# Substitutions in a minibinder against a Bradyrhizobium CENP-V/GFA domain protein

The target, a CENP-V/GFA domain-containing protein from Bradyrhizobium, was represented by this sequence: MRLEGGCYCGEVRYVAEGDPMMQAQCHCRECQYISGGAPNTFIAMPAAGFSYIAGQPKQFTRKDLERAVTREFCAECGTHLVTKVPGLPAAILKVGTLDEPAQFHPQMAIYTCDKQDFHAIPAGMATFEKLPAH

The starting design was an 88-residue minibinder: GKSPEQIRELRAEALEIFKIVYGVAADPKYTPEEFLENEEAQNQVFEKVLKMMIQGYGLTSEEEKEEYREIAEEAFEELLGEVEEEVQ

A model of the two together, with the target as the first chain:
């Protein structure tokens, strides 16, 4: 799979190649903050196949958490592009930043323990209160 | 080569990938007991995770791939132990 995308203003652009590691929607509280209250729809792609090809994002990592994720976003327009998880060899792409969002084929809903009543989970989708096998 | 600490960290990372793939690919199809008795299902999970590790870490040499296969084997044994605990 080859994915291209970027921020709303166009200053930060990326490419990602490889087999997706996961395609999901995440209902956790942190995802709700970064998605404006919606679940976060994402594709986790192999890190070695990911590159920024124009511009550079600004990064944010909470200093008050052990093993906090790093969130990468456009400093000009604020678009959240990528999450990086410590120790995971993946770039987690926000589906809304894809040039062709229809390439997203969700497999599961995760962290449904934090789901709000107004979130939707497609019928027949596998659900997990946290991560799979947890 | 890698230090013992680096190997432990990679094994822990591999175990997290195994948990994800097991939960996606095997858990919907098999009870824990069925999975523990199904060598083909186990091999499919293992090879999928190994492919993800090769792509994720950008491994290109056969020596690196073999080293990471050994790490994945140890992580897979740990996954199987956790699945066995669910049977009990």
């Amino acid at each position: 799979m080859r994915l291209e995308g970027g921020c709303y203003c166009g200053e930060v652009r990326y490419v990602a190649e490889g087999d997706p590691m996961m395609q999901a929607q995440c209902h956790c509280r942190e995802c709700q903050y970064i998605s404006g209250g919606a679940p976060n729809t994402f594709i986790a792609m192999p890190a070695a196949g990911f590159s920024y090809i124009a511009g550079q994002p600004k990064q944010f990592t909470r200093k008050d958490l052990e093993r906090a994720v790093t969130r990468e976003f456009c400093a000009e327009c604020g678009t959240h592009l990528v999450t990086k998880v410590p120790g995971l060899p993946a770039a987690i792409l926000k589906v809304g930043t894809l040039d062709e969002p229809a390439q997203f084929h969700p497999q599961m809903a995760i962290y449904t323990c934090d789901k709000q009543d107004f979130h939707a989970i497609p019928a027949g989708m596998a659900t997990f209160e946290k991560l799979p096998a947890h | 080569g890698k230090s013992p600490e680096q190997i432990r960290e990679l094994r822990a990372e591999a175990l997290e990938i195994f948990k994800i793939v097991y939960g996606v690919a095997a858990d919907p199809k098999y009870t824990p007991e069925e999975f523990l008795e199904n060598e083909e299902a186990q091999n499919q999970v293992f090879e999928k995770v190994l492919k993800m590790m090769i792509q994720g870490y950008g491994l290109t040499s056969e020596e690196e791939k073999e080293e990471y296969r050994e790490i994945a084997e140890e992580a897979f044994e740990e996954l199987l132990g956790e699945v066995e605990e669910e049977v009990q």

The binder met the site with two helices. Helix 1 lay against target Met22 and Met108, both in strands, and the loop residues Gly87, Pro89, Ala133 and His134. Helix 3 covered target Met21, Pro46 and Pro89 and made polar contacts with Asp19 and the backbone of Ala48.

Nothing here was measured; all structures and outcomes were computed. Each mutant was built on the template, meaning the best design so far, and compared with it.

## M52Y and G56M

The M52Y/G56M mutant lost much of the template's predicted binding strength. In helix 3, Met52 had rested on target Met21, and Gly56 had formed a backbone-to-backbone hydrogen bond with target Ala48. The mutant could not be placed reliably on the target. Either larger side chain may have crowded this close approach.

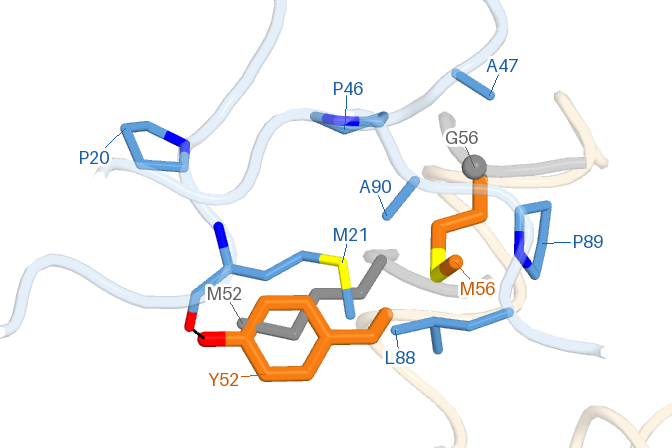
G56M and M52Y near target Met21, Pro46 and Pro89, with old side chains in gray, new ones in orange and target residues in blue. Only one of the repeated predictions is pictured each time, with dashes for its possible hydrogen bonds; some don't hold up in repeat predictions, and the text doesn't count them.

## G58Y

For G58Y, the predicted verdict was a severely impaired binder. Gly58, in a binder loop, had only grazed target Ala48, and no dependable binding arrangement emerged with tyrosine. So slight a contact did not explain the loss, though the loop may have needed glycine's backbone freedom.

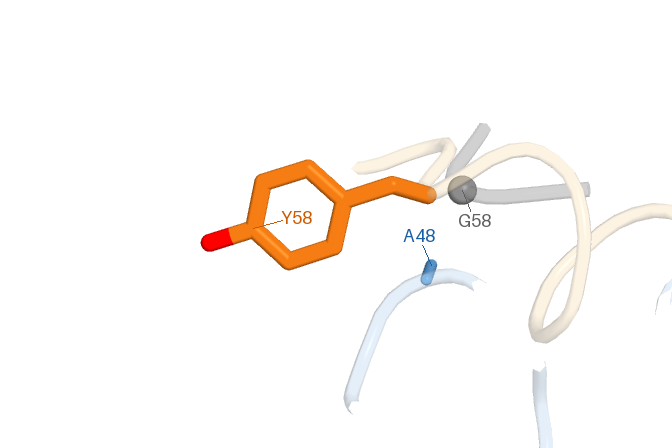
G58Y beside target Ala48.

## E13D and K19Y

Predicted binding after E13D and K19Y appeared about unchanged. In helix 1, the shorter Asp13 lay against target Gly87 as glutamate had. Binder Lys19 had contacted target Ala133 and His134, and tyrosine retained the His134 contact. The pair seemed tolerated but was not carried forward.

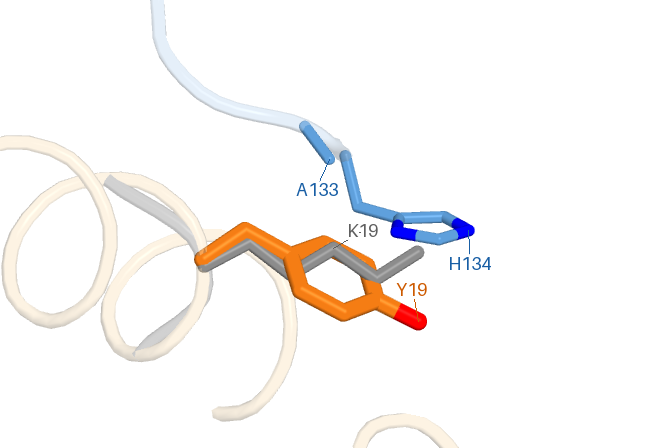
K19Y with target Ala133 and His134, the old binder superimposed on the new pose.

## Q55E

With Q55E, the modelled interaction became far weaker than the template's. Gln55 in helix 3 had hydrogen-bonded to the backbone and side chain of target Asp19 while packing against it and Pro46. The mutant's position was uncertain. Glutamate has nearly the same shape but lacks the amide donor, and its negative charge probably repelled the aspartate.

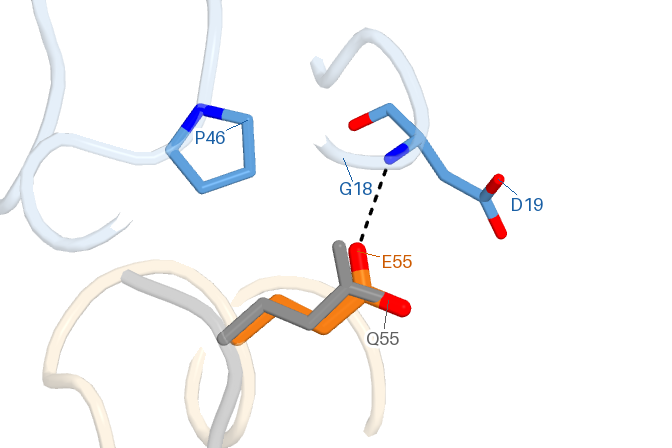
Q55E near target Gly18, Asp19 and Pro46.

## I20M and Q55K

The computed verdict on I20M with Q55K was a badly impaired binder. Binder Ile20 had touched target Met22 from helix 1, and binder Gln55 had engaged target Asp19; no convincing complex was obtained after the change. Lysine might seem a natural partner for aspartate, but it may have lacked the amide's geometry. The more flexible methionine could also have contributed.

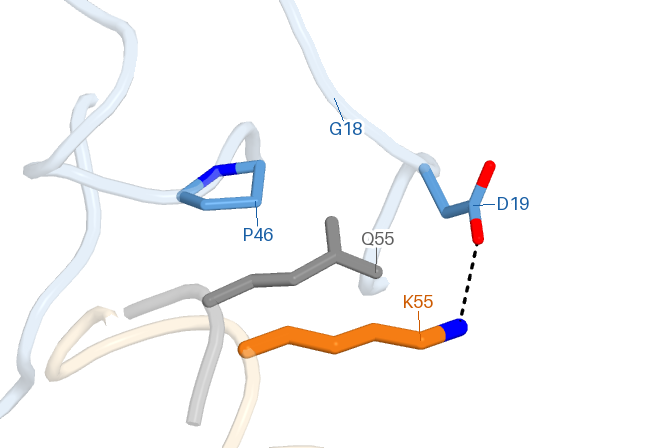
Q55K alongside target Gly18, Asp19 and Pro46.

## I17V and G56S

Binding after I17V and G56S was predicted to fall. Ile17 in helix 1 had leaned on target Pro89, and binder Gly56 had bonded to the target's Ala48 backbone. The new contacts could not be assigned with confidence. Valine may have offered too little nonpolar surface, or serine too much bulk where the backbones met.

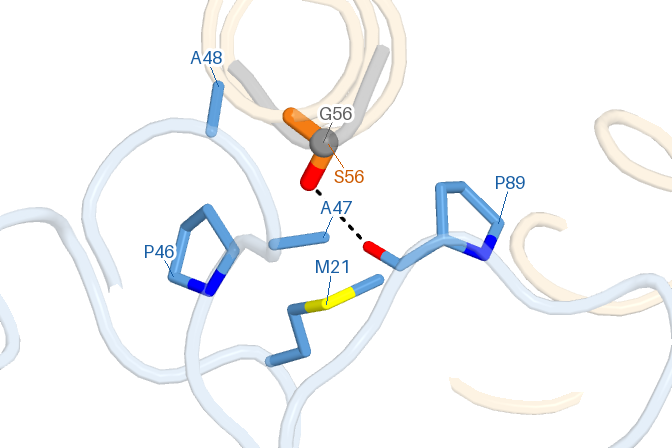
G56S among target Pro46, Ala47, Ala48 and Pro89.

## A25K and G56T

The A25K/G56T mutant's predicted interaction fell far below the template's in strength. Ala25 in helix 1 had no consistent target contact, unlike binder Gly56 with its bond to target Ala48. The mutant had no well-defined placement. Branched threonine was the likelier cause, although the pairing left that unproven.

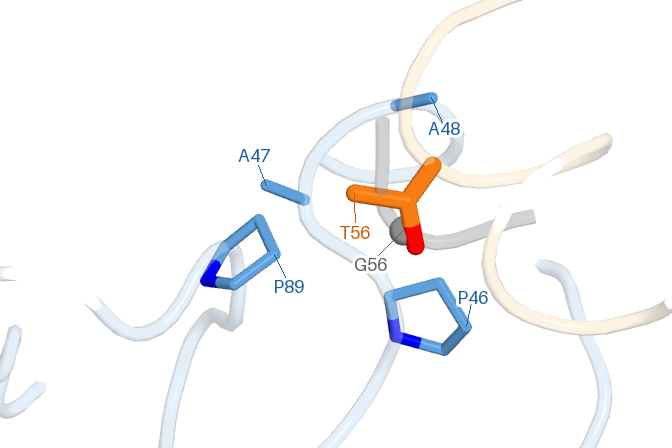
G56T near target Pro46, Ala47, Ala48 and Pro89.

## I20M and Q55N

For I20M with Q55N, the prediction was a greatly impaired binder. Neither the packing of binder residue 20 on target Met22 nor the bonds from binder residue 55 to target Asp19 could be assessed, because the complex was too uncertain. Asparagine kept the amide but shortened its reach, and this mutant could not separate that effect from the methionine's.

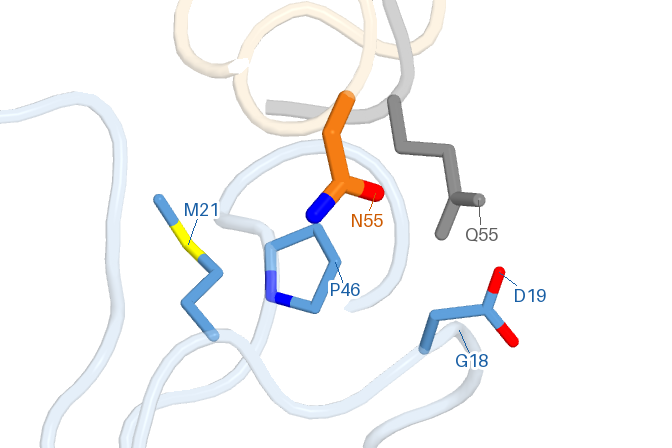
Q55N with target Asp19, Met21 and Pro46.

## G23Y

Modelled binding after G23Y appeared reduced. Gly23 in helix 1 had lightly brushed target Phe128, Pro132 and Ala133. An aromatic ring could in principle pack against such residues, but no trustworthy pose resulted, suggesting that tyrosine fitted the space poorly.

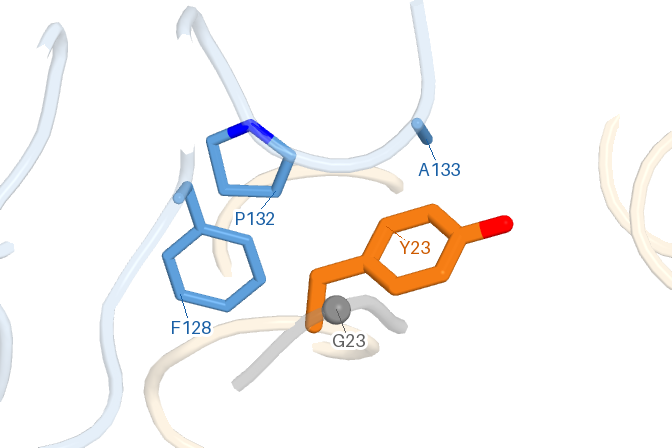
G23Y facing target Phe128, Pro132 and Ala133.

## K51H and Y57V

The K51H/Y57V mutant gave up a great deal of predicted strength against the template. In helix 3, Lys51 had formed a salt bridge with target Asp19, and Tyr57 had covered target Pro89. The mutant could not be positioned with confidence. Histidine is shorter than lysine and mostly neutral, while valine lacks tyrosine's broad ring, so both contacts may have suffered.

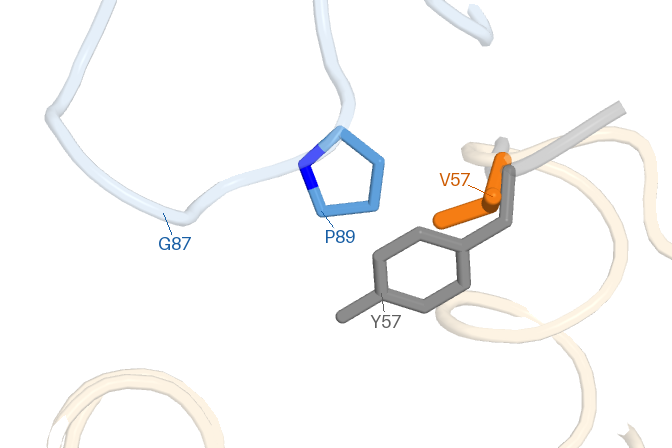
Y57V beside target Gly87 and Pro89.

## E13N and M52I

The predicted verdict on E13N with M52I was a much improved binder, and it replaced the starting design as the template. Binder Glu13 had simply rested against target Gly87, whereas Asn13 also hydrogen-bonded to its backbone. A neutral amide can donate to an exposed carbonyl, which a carboxylate cannot. Binder Ile52 contacted target Met21 as methionine had.

Elsewhere, binder Glu16 gained a hydrogen bond to target His134, binder Ile17 reached target Leu88, and binder Tyr57 bonded to the target's Gly87 backbone. This mutant alone could not show which substitution deserved the credit.

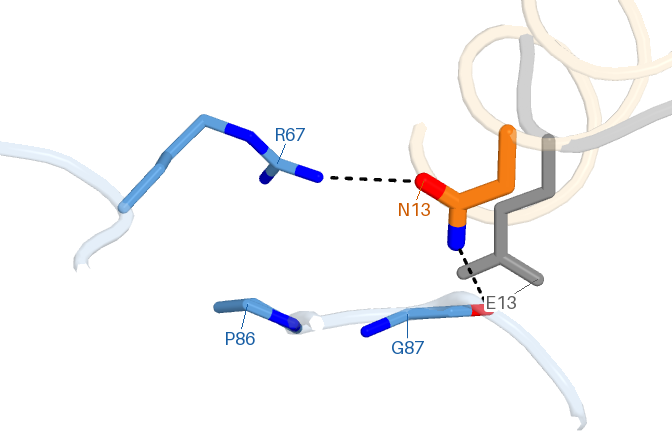
E13N with target Arg67, Pro86 and Gly87.

## G23I and K51L

Binding after G23I and K51L was predicted to drop sharply from that of the new template. Binder Ile23 packed against target Phe128 and Pro132, which glycine had only skimmed, but binder Leu51 scarcely reached target Asp19, and the salt bridge vanished. Binder Glu16 and Lys19 also lost their contacts with target His134, as did binder Val24 with target Pro132. The missing charge, crowding along helix 1, or both may have outweighed the added packing.

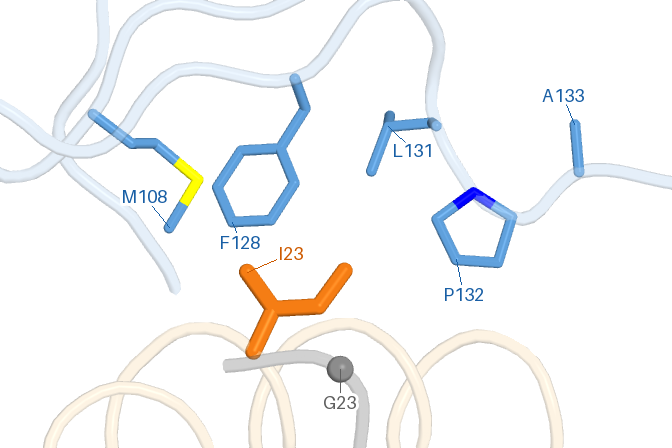
G23I among target Met108, Phe128, Pro132 and Ala133.

## Q55S and Y57Q

The computed interaction of the Q55S/Y57Q mutant was much weaker than the template's. Binder Gln55 had bonded to target Asp19, while binder Tyr57 had engaged target Gly87 and Pro89. No reliable arrangement took their place. Serine may have been too short, and glutamine a poor stand-in for a ring against proline.

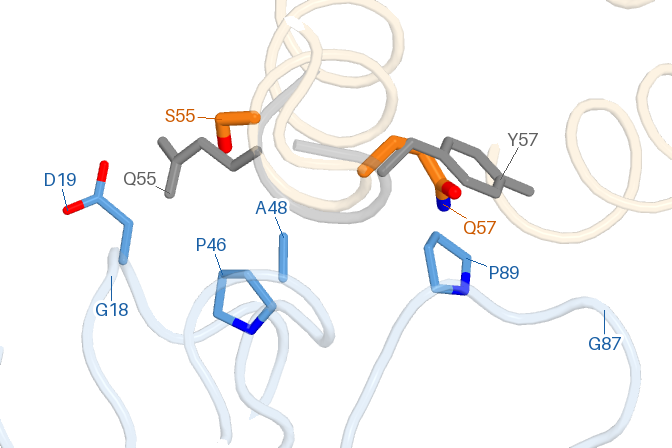
Q55S and Y57Q near target Asp19, Pro46, Gly87 and Pro89, with the mutant overlaid on the earlier design's pose.

## Q55I and G56F

For Q55I with G56F, the modelled verdict was a heavily impaired binder. Isoleucine could not supply glutamine's hydrogen bonds to target Asp19, and phenylalanine added a large ring where the binder backbone had met target Ala48. The binding mode was unresolved, and either change could have been responsible.

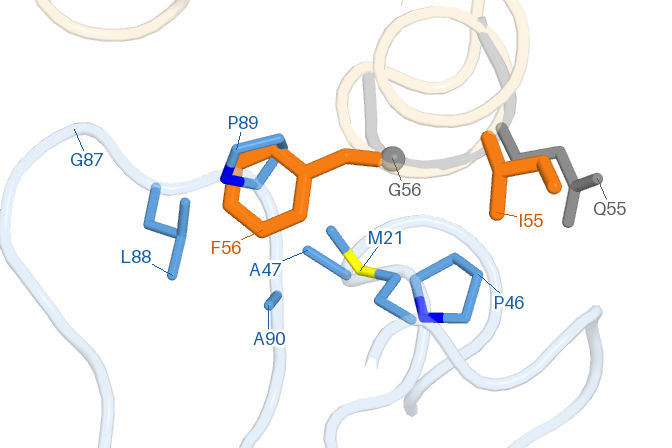
Q55I and G56F near target Met21, Pro46 and Pro89, with the mutant superimposed on the earlier design's pose.

## K19S

Predicted binding after K19S was greatly reduced. Binder Lys19 had lain against target His134, whereas serine made only glancing contact with it and Ala133. The hydrogen bonds from binder Glu16 to target His134 and from binder Tyr57 to target Gly87 also disappeared. Since tyrosine had been tolerated here alongside E13D, reach and packing surface probably mattered more than charge.

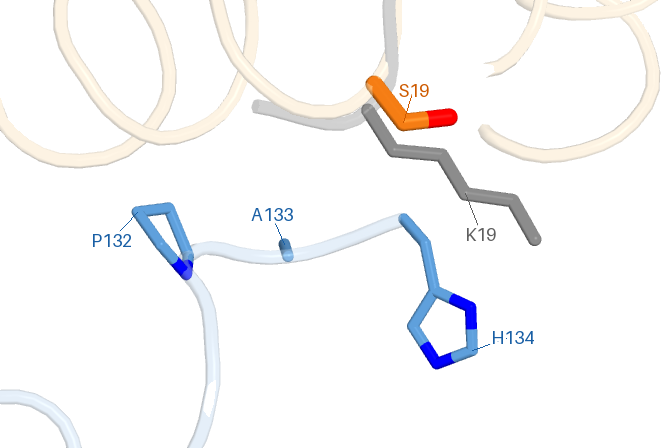
K19S beside target Pro132, Ala133 and His134.

## Q55N

The Q55N mutant roughly kept the template's predicted strength and was not adopted. Binder Asn55 retained the bond to the target's Asp19 backbone and the contact with Pro46, but lost the bond to the aspartate side chain.

The binder shifted. Its Glu16 formed a salt bridge with target Arg67, its Val24 met target Leu131, and its Gly56 backbone bonded to that of target Ala47. These gains may have offset the loss of binder Asn13's bond to target Gly87 and of the contacts from binder Glu16 and Lys19 to target His134. The result cast suspicion on I20M in the earlier pairing, although the templates differed.

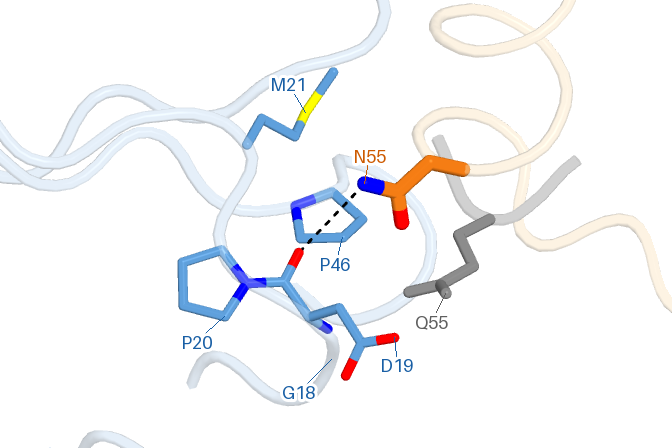
Q55N near target Asp19, Pro20, Met21 and Pro46.

## I52M

For I52M, the predicted verdict was an improved binder, which became the template. The substitution restored the original methionine in helix 3. Both side chains contacted target Met21, but unbranched methionine may have settled against it more easily than isoleucine. In helix 1, Tyr22 gained contact with target Ala133.

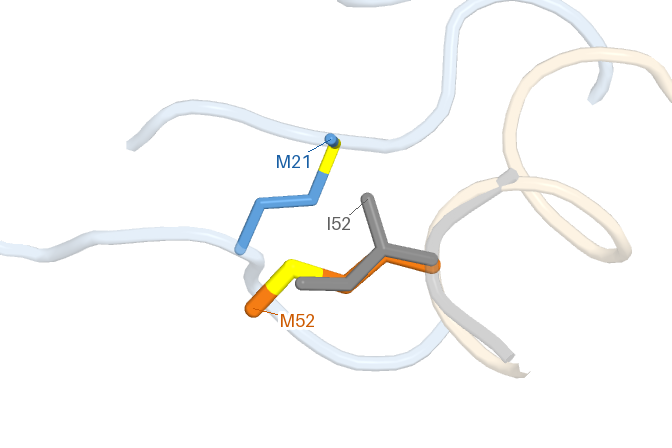
I52M against target Met21.

## The final design and what the target wanted

The best design overall had this sequence: GKSPEQIRELRANALEIFKIVYGVAADPKYTPEEFLENEEAQNQVFEKVLKMMIQGYGLTSEEEKEEYREIAEEAFEELLGEVEEEVQ

It was predicted to bind far better than the start, with a confidently modelled interface. Because position 52 had reverted, E13N was the only difference and accounted for the gain.

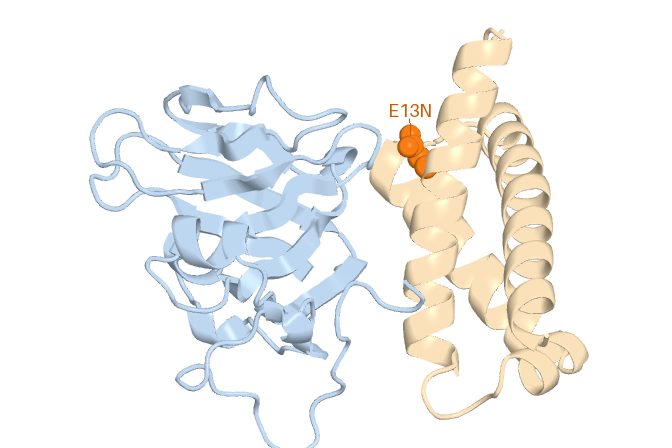
The whole final complex, with the target in pale blue, the binder in pale orange and the E13N side chain as orange spheres.

On binder helix 1, the predictions favored asparagine at position 13 to bond with the target's Gly87 backbone, and a side chain at 19 long enough to reach target His134, which binder Glu16 also engaged. The binder's nonpolar Ile17, Ile20 and Val24 covered target Leu88, Pro132 and Met108.

On helix 3, they favored methionine at 52 against target Met21 and an amide at 55 facing target Asp19. Paired substitutions also argued, less directly, for keeping binder Lys51 for its salt bridge, Gly56 for its close approach to target Ala48, and Tyr57 against target Pro89. The predictions disfavored a negative charge at binder position 55, a short side chain at 19, and added bulk at the binder's Gly23, Gly56 and Gly58.